Scientist: An asparagine sits just past the end of a helix, a polar landmark in a site rich in leucine and alanine. It belongs to our target, a phosphopantetheine-binding protein from Streptomyces gilvifuscus, and the binder is a nanobody.

Target: VFDSADAATQPGTEAEQLIADIWSEVLDLPGLDIHTNFFALGGHSLLATRIVSRLRAALNTDIPLALIFDNPTIHTMAIALEELLLETVAEPTAADGASIERTPS

Starting nanobody: QVQLVESGGGSAQPGGSLRLSCAVSGSSDRILNEGWFRQAPGKQRELVARISPLFEVTNYADSVKGRFTISRDNGWNTVYLQSNSLKPEDSAVYYCNVGLQRPGTLEFNSYWGQGTQVTVSS

Co-folded model of the target and the binder:
């Protein structure tokens, strides 16, 4: 679903739904629009850390904290996570705990 | 209680094939990711193949690309590793790893199988 500023856009994929559920829990906000910026919702670095920690556990993948800063919406975060997962096995990319480089969305 | 049941290991000749299976049972938890890892004596555990149903992503280590195929059975919560053109270097204990989400929660847990030995004659 392409973003519109007029209406709340609900998650369109299972990946987006998982991310939305984690954000809702951490931010204590229901019914999140997948295109709304994390920081506009009152997000900050501590909450970002909690979100990334939950995602690391869910995906069994070392996800850099910078990912949410570079991809600050549910929609862009889902795209970035997909790209990360594509890279982590095929590599010698350093998507595990030794690297901070990521593909921005 | 969540249980991972690995099967399909054993002995093979070079150039042979084995099909490893990992079934998740005793749970209605949602599978978020599945992978096969292996560890040879004296070496670190390494990722062999990964599949993430949420993102529909499948990846392989370079050392097995073109020879191994990871797949899943959507209706049976089972992941497979079809291991063809086996080489002595593929000898290792193979471990299934599954990431699960308990339904109705944000509780995420990673589970490891007990390991199944694959031995390819040299």
């Amino acid at each position: 679903v392409f973003d519109s500023a007029d209406a709340a856009t609900q998650p369109g994929t299972e990946a987006e739904q998982l991310i939305a559920d984690i954000w809702s829990e951490v931010l204590d906000l229901p019914g999140l629009d997948i295109h709304t910026n994390f920081f506009a919702l009152g997000g900050h670095s501590l909450l970002a850390t909690r979100i990334v920690s939950r995602l690391r556990a869910a995906l069994n993948t070392d996800i850099p904290l910078a990912l949410i800063f570079d991809n600050p919406t549910i929609h862009t975060m889902a795209i970035a996570l997909e790209e990360l997962l594509l890279e982590t096995v095929a590599e010698p990319t350093a998507a595990d705990g030794a690297s901070i480089e990521r593909t921005p969305s | 209680q969540v249980q991972l049941v690995e099967s399909g290991g054993g002995s093979a000749q070079p150039g042979g094939s084995l099909r490893l299976s990992c079934a998740v049972s005793g749970s209605s938890d949602r599978i978020l990711n599945e992978g096969w890892f292996r560890q040879a004596p004296g070496k670190q555990r390494e990722l062999v193949a990964r599949i993430s149903p949420l993102f529909e992503v499948t990846n392989y280590a370079d050392s097995v690309k073109g020879r191994f195929t990871i797949s899943r059975d959507n209706g049976w919560n089972t992941v497979y590793l079809q291991s063809n053109s086996l080489k002595p270097e593929d000898s290792a204990v193979y471990y299934c790893n599954v990431g699960l989400q308990r339904p109705g929660t944000l509780e995420f847990n990673s589970y490891w199988g007990q390991g199944t030995q694959v031995t390819v004659s040299s």

Numbering runs sequentially along each chain. How do the two meet?

Colleague: Nothing here is measured; all structures and effects on binding are model predictions. That asparagine is the target's N60, and the binder's N33, R50 and N97 hydrogen-bond to it or its neighbours. The binder's L54, F55 and V57 in CDR2, and L106 and F108 in CDR3, lie against the target's helices.

Scientist: Does N59→G, in CDR2, reduce the binder's affinity?

Colleague: No, it raises predicted affinity, and this design becomes the baseline. Glycine gives up hydrogen bonds to the target's L85 and L86 backbone, and the pose shifts. The binder's L47 leaves target V89, but its V57 reaches target E82 and its L106 backbone bonds to target R54. The gain may come from that resettling.

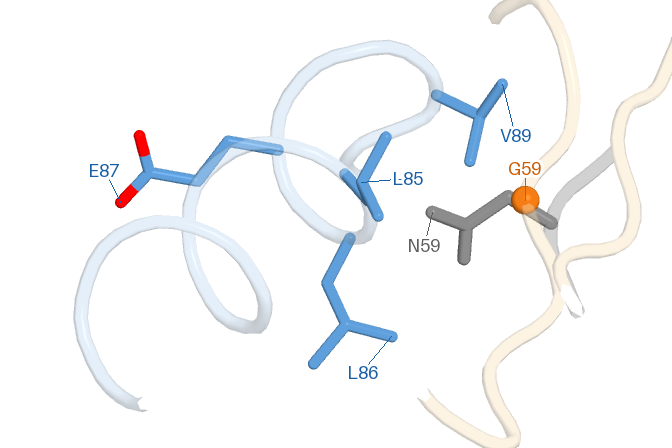
N59→G near the target's L85, L86 and V89, with the old side chain gray, the new residue orange and target residues blue. In every panel, a dashed line is a polar contact in that particular model; the description keeps to bonds found in a majority of the models.

Scientist: Is S52→Y, also in CDR2, likely to strengthen binding?

Colleague: Yes, the predicted gain is large, so it joins the baseline. Serine only grazes the target's L85, whereas tyrosine rests on L85 and L59 and hydrogen-bonds to the L59 backbone. The ring probably fills a hydrophobic gap. As the pose adjusts, binder N33 gains a bond to target N60, while binder R50 loses one to target T61.

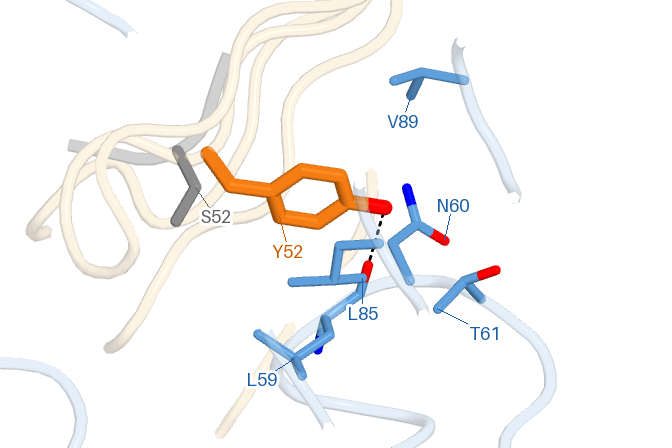
S52→Y with the target's L59, N60, T61 and L85.

Scientist: Does L32→K/I51→R/Y52→T/T58→L weaken or strengthen binding?

Colleague: It weakens predicted binding sharply, with no reliable pose, so the baseline stays. The design removes the new ring and puts a charge where CDR1's L32 meets target A58. Either could hurt, but neither can be separated from the mutations at binder I51 and T58, which have little or no target contact.

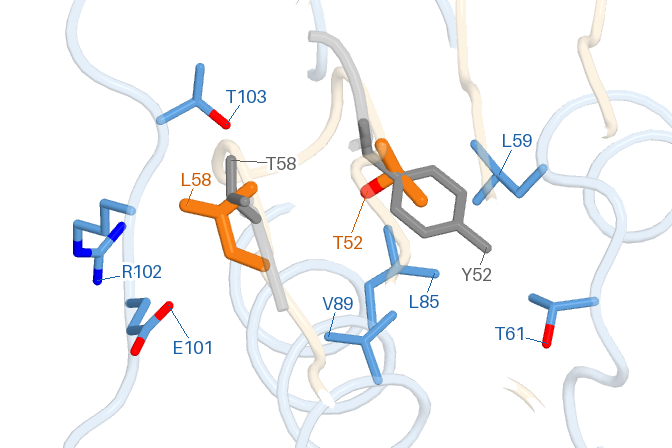
Y52→T and T58→L, laid onto the earlier pose, near the target's L59, L85 and V89.

Scientist: Would L54→D/L106→Y/F108→Y/S110→A disrupt binding?

Colleague: Yes, the model predicts severe disruption and finds no convincing pose, so the design is dropped. In the baseline, binder L54 covers target E14 and L18, L106 lies along target D21, I22 and E25, and F108 nestles among target L18, I22, A57 and A58. These packing residues all become more polar, and binder S110 loses the hydroxyl that bonds to target N60. The blame could lie with any of them.

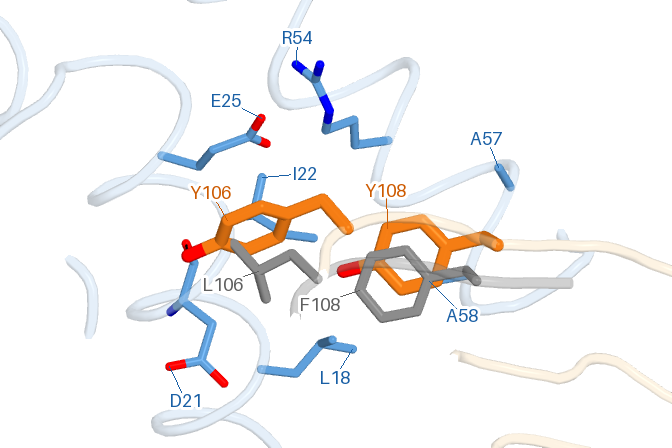
F108→Y and L106→Y with the target's L18, I22, E25 and A58.

Scientist: Does L54→D alone make the association less stable?

Colleague: Yes, much less stable in the prediction, so leucine stays. Aspartate loses the contact with target L18 and brings a negative charge close to target E14. The pose shifts, pulling binder F55 off target L81 and E82, and binder F108 off target I22. Repulsion and lost packing probably both contribute.

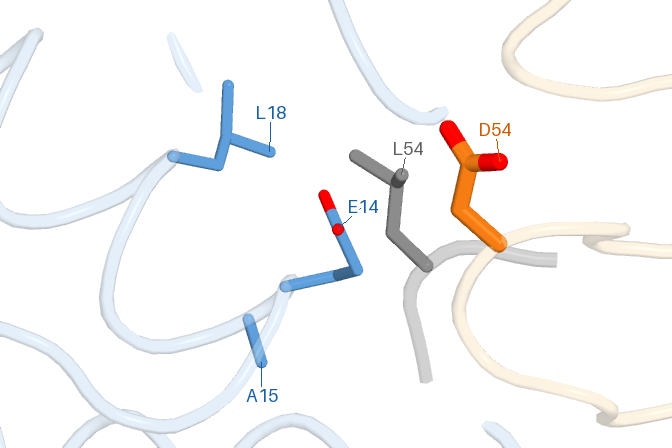
L54→D beside the target's E14, A15 and L18.

Scientist: Quick question: does G59→E make the binder bind better?

Colleague: No, it is predicted to bind far worse, and we keep glycine. Glutamate leans on target V89, which glycine only brushes, but binder L47 loses that valine and binder N33 loses its bond to target N60. A carboxylate may be a poor neighbour for a hydrophobic side chain on an already acidic stretch.

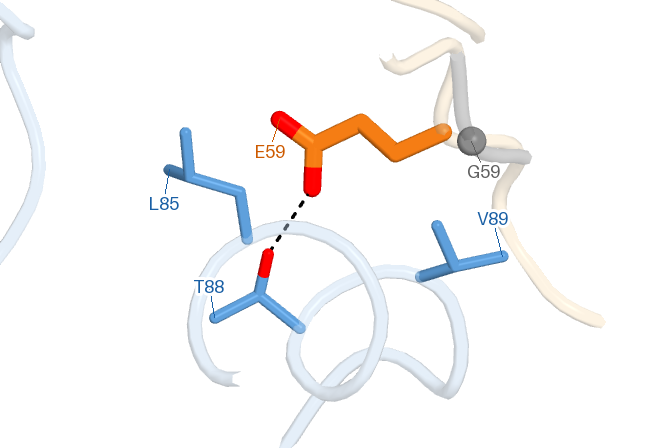
G59→E near the target's L85, T88 and V89, with the old binder laid onto the new pose.

Scientist: Does S28→D/Y52→F/G59→N/S110→A reduce affinity?

Colleague: No, predicted affinity rises, and all four mutations enter the baseline. Binder F52 keeps target L85 but lets go of L59, and the restored N59 bonds to the target's L85 and T88 backbone. A110 gives up the bond to target N60, while D28 in CDR1 has no lasting contact. In the shifted pose, binder R50 regains target T61 and framework F37 meets target P92. No single mutation earns the credit, though the tyrosine hydroxyl looks dispensable here.

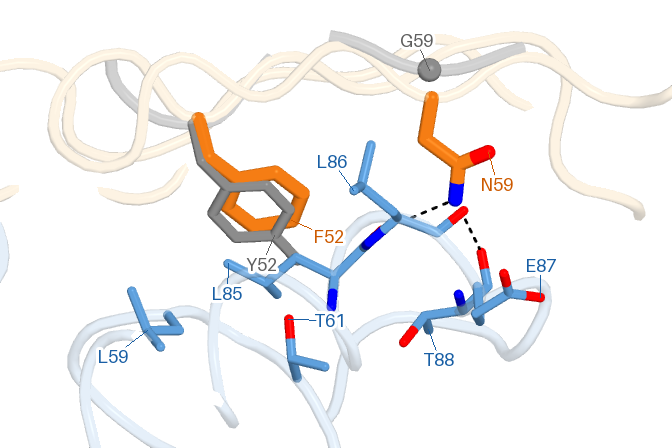
Y52→F and G59→N near the target's L59, L85 and T88, with the old binder laid onto the new pose.

Scientist: Is A110→H, in CDR3, likely to strengthen binding?

Colleague: No, it is predicted to be about neutral, so alanine stays. Histidine reaches further, touching target A57 and N60 and bonding to the A57 backbone. However, binder N33 loses its bond to target N60, and binder L54 loses a backbone bond to target A15. Gains and losses may cancel.

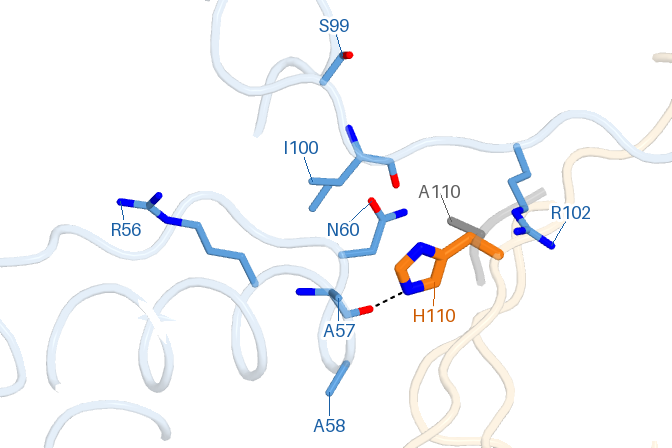
A110→H with the target's A57, A58 and N60.

Scientist: Does L54→F/F55→Y/F108→Q/Y111→M weaken or strengthen binding?

Colleague: Predicted binding is far weaker, with no trustworthy pose, and the design is set aside. Binder F55 normally sits among target A15, L59, L81, E82 and L85, where a hydroxyl may be hard to accommodate. The design also enlarges binder L54, swaps the F108 ring for a polar amide and replaces the peripheral Y111, so the cause is unresolved.

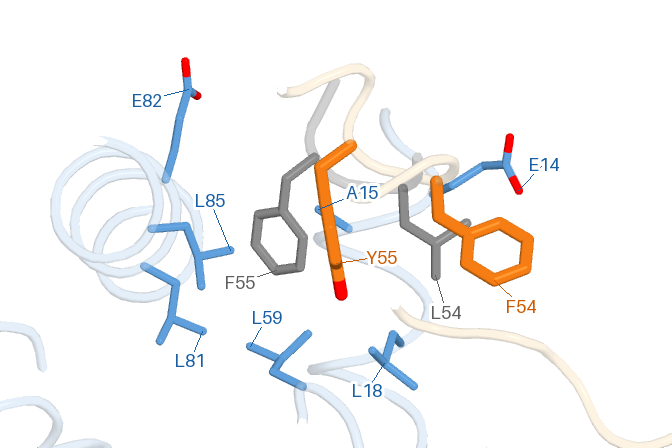
F55→Y and L54→F, laid onto the earlier pose, among the target's A15, L18, L81 and L85.

Scientist: Would V57→W, in CDR2, disrupt binding?

Colleague: Yes, badly, in the prediction, so valine stays. Tryptophan keeps valine's contacts with target E82, L85 and L86 and adds A15 and L81. But the pose moves: binder F37 and N97 leave target P92, and binder L54 loses its backbone bond to target A15. The bulky ring seems to win local contacts at the expense of the overall fit.

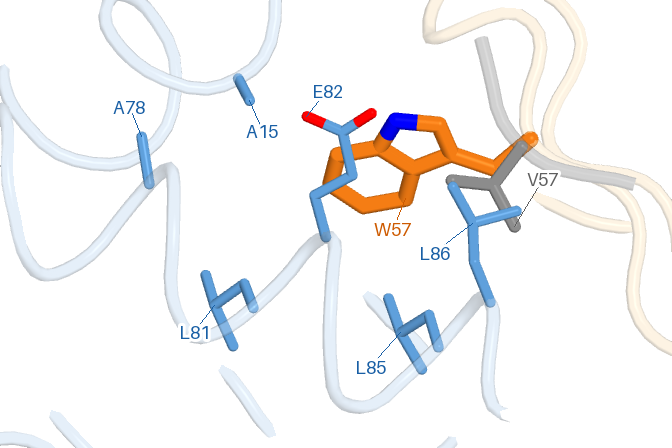
V57→W against the target's A15, L81, E82, L85 and L86.

Scientist: Does L32→W/R50→F/V57→M/N109→Q make the association less stable?

Colleague: Yes, it is predicted to be far less stable, with no dependable pose, and the baseline holds. Phenylalanine cannot replace binder R50's hydrogen bonds to target T61 and the L59 and N60 backbone. That is one suspect, along with larger side chains at binder 32 and 57. Binder N109 hardly meets the target.

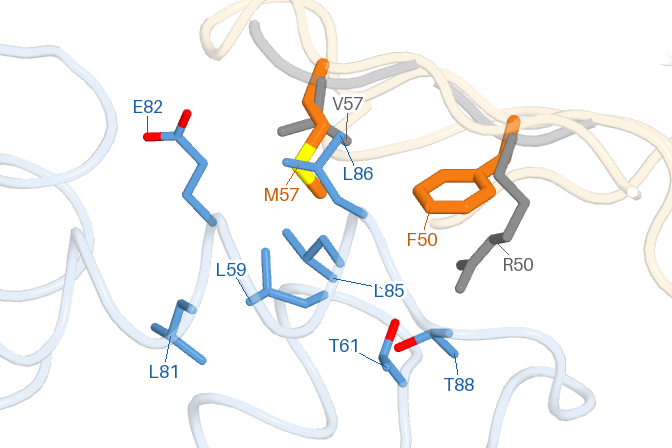
V57→M and R50→F, laid onto the earlier pose, near the target's L59, T61, L85 and L86.

Scientist: Does Y111→F, in CDR3, make the binder bind better?

Colleague: No, predicted binding stays about the same, and we keep tyrosine. It just skims target S99, and phenylalanine has no stable contact, so the hydroxyl probably contributes little.

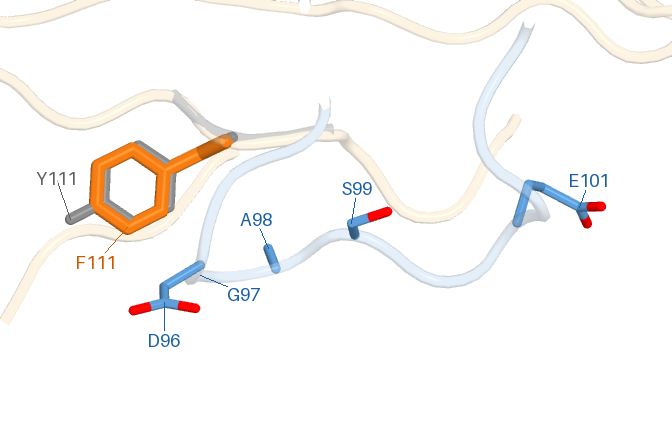
Y111→F near the target's A98, S99 and E101.

Scientist: Does N59→L reduce affinity?

Colleague: No, predicted affinity is about level, and asparagine stays. Leucine forfeits the bonds to the target's L85 and T88 backbone and only brushes L85 in a shifted pose. As with glycine earlier, those backbone bonds appear optional.

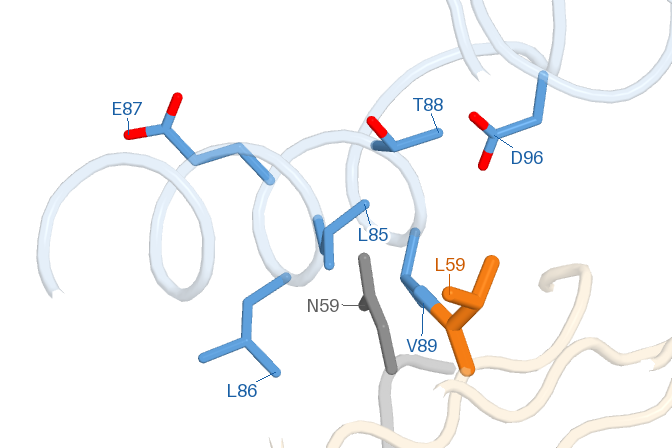
N59→L beside the target's L85, T88 and V89.

Scientist: Is L32→M, in CDR1, likely to strengthen binding?

Colleague: No, the prediction is roughly neutral, so leucine remains. Methionine trades target A58 for L18, while binder L106 loses its backbone bond to target R54 and binder F108 leaves target I22. The contacts don't explain why these losses cost so little.

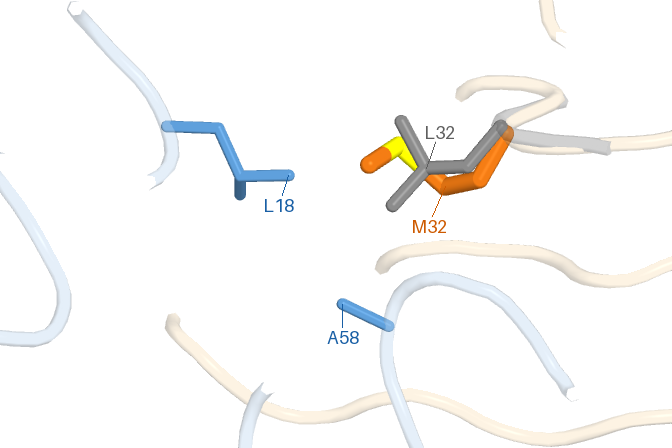
L32→M with the target's L18 and A58.

Scientist: Does N33→H/R50→Y/N109→W/Y111→H weaken or strengthen binding?

Colleague: It weakens predicted binding, and the design is not kept. Binder H33 touches target L59 and N60 but makes none of asparagine's hydrogen bonds, and Y50 loses all of arginine's. The new residues at binder 109 and 111 find no firm contact. Losing the polar network is the likeliest cause, though no mutation is isolated.

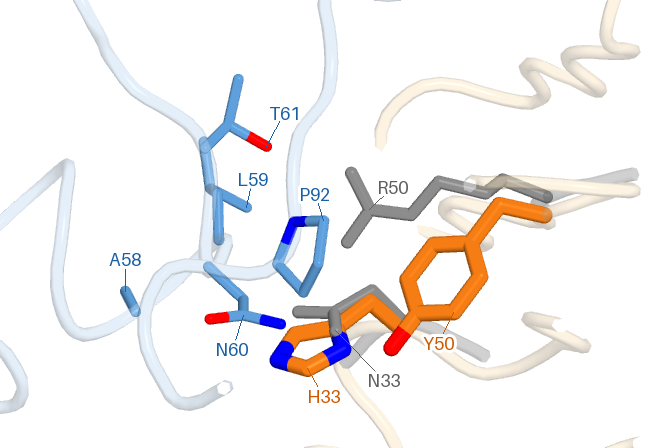
N33→H and R50→Y near the target's A58, L59, N60 and T61.

Scientist: Would F52→Q/N97→Y/L106→G/A110→V disrupt binding?

Colleague: Yes, the predicted loss is large, no credible pose emerges, and the baseline stands. The design removes the binder's ring from target L85, its N97 amide from target N60 and its L106 side chain from target D21, I22 and E25, while enlarging the lightly engaged A110. The damage cannot be apportioned.

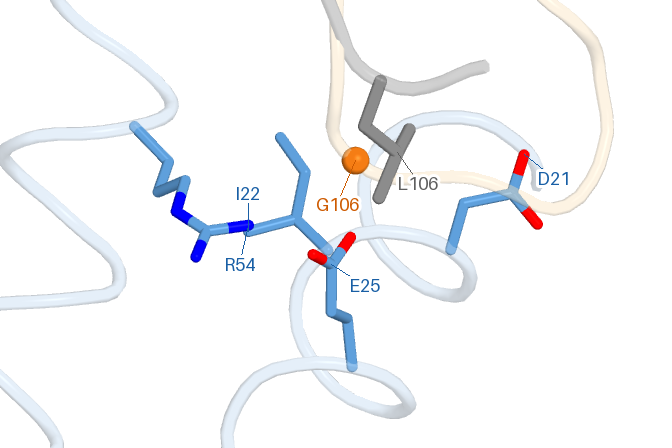
L106→G with the target's D21, I22, E25 and R54.

Scientist: Which design comes out best overall?

Colleague: The one carrying S28→D/S52→F/S110→A, with N59 back as it began. It has a confidently modelled interface and is predicted to bind far better than the start.

Final nanobody: QVQLVESGGGSAQPGGSLRLSCAVSGSDDRILNEGWFRQAPGKQRELVARIFPLFEVTNYADSVKGRFTISRDNGWNTVYLQSNSLKPEDSAVYYCNVGLQRPGTLEFNAYWGQGTQVTVSS

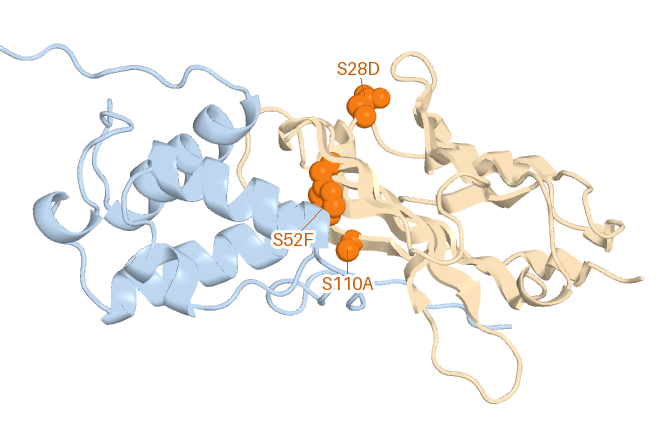
The final complex, with the target pale blue, the binder pale orange and side chains that differ from the start as orange spheres.

Scientist: So what does this target want from a binder?

Colleague: The predictions favor hydrophobic packing on its helices, with hydrogen bonds around its N60. On the binder, that means an aromatic ring at 52 against target L85, leucine at 54 over target L18, and a compact valine at 57. F55, L106 and F108 make broad contacts and seem worth keeping, though they change only in combinations. The same caveat applies to N33, R50 and N97, which bond to the target's A58 to T61 stretch.

There is latitude at binder 32 for methionine, 59 for glycine or leucine, 110 for histidine and 111 for phenylalanine. The predictions argue against acidic side chains at binder 54 and 59, tryptophan at 57, and replacing several central contacts at once.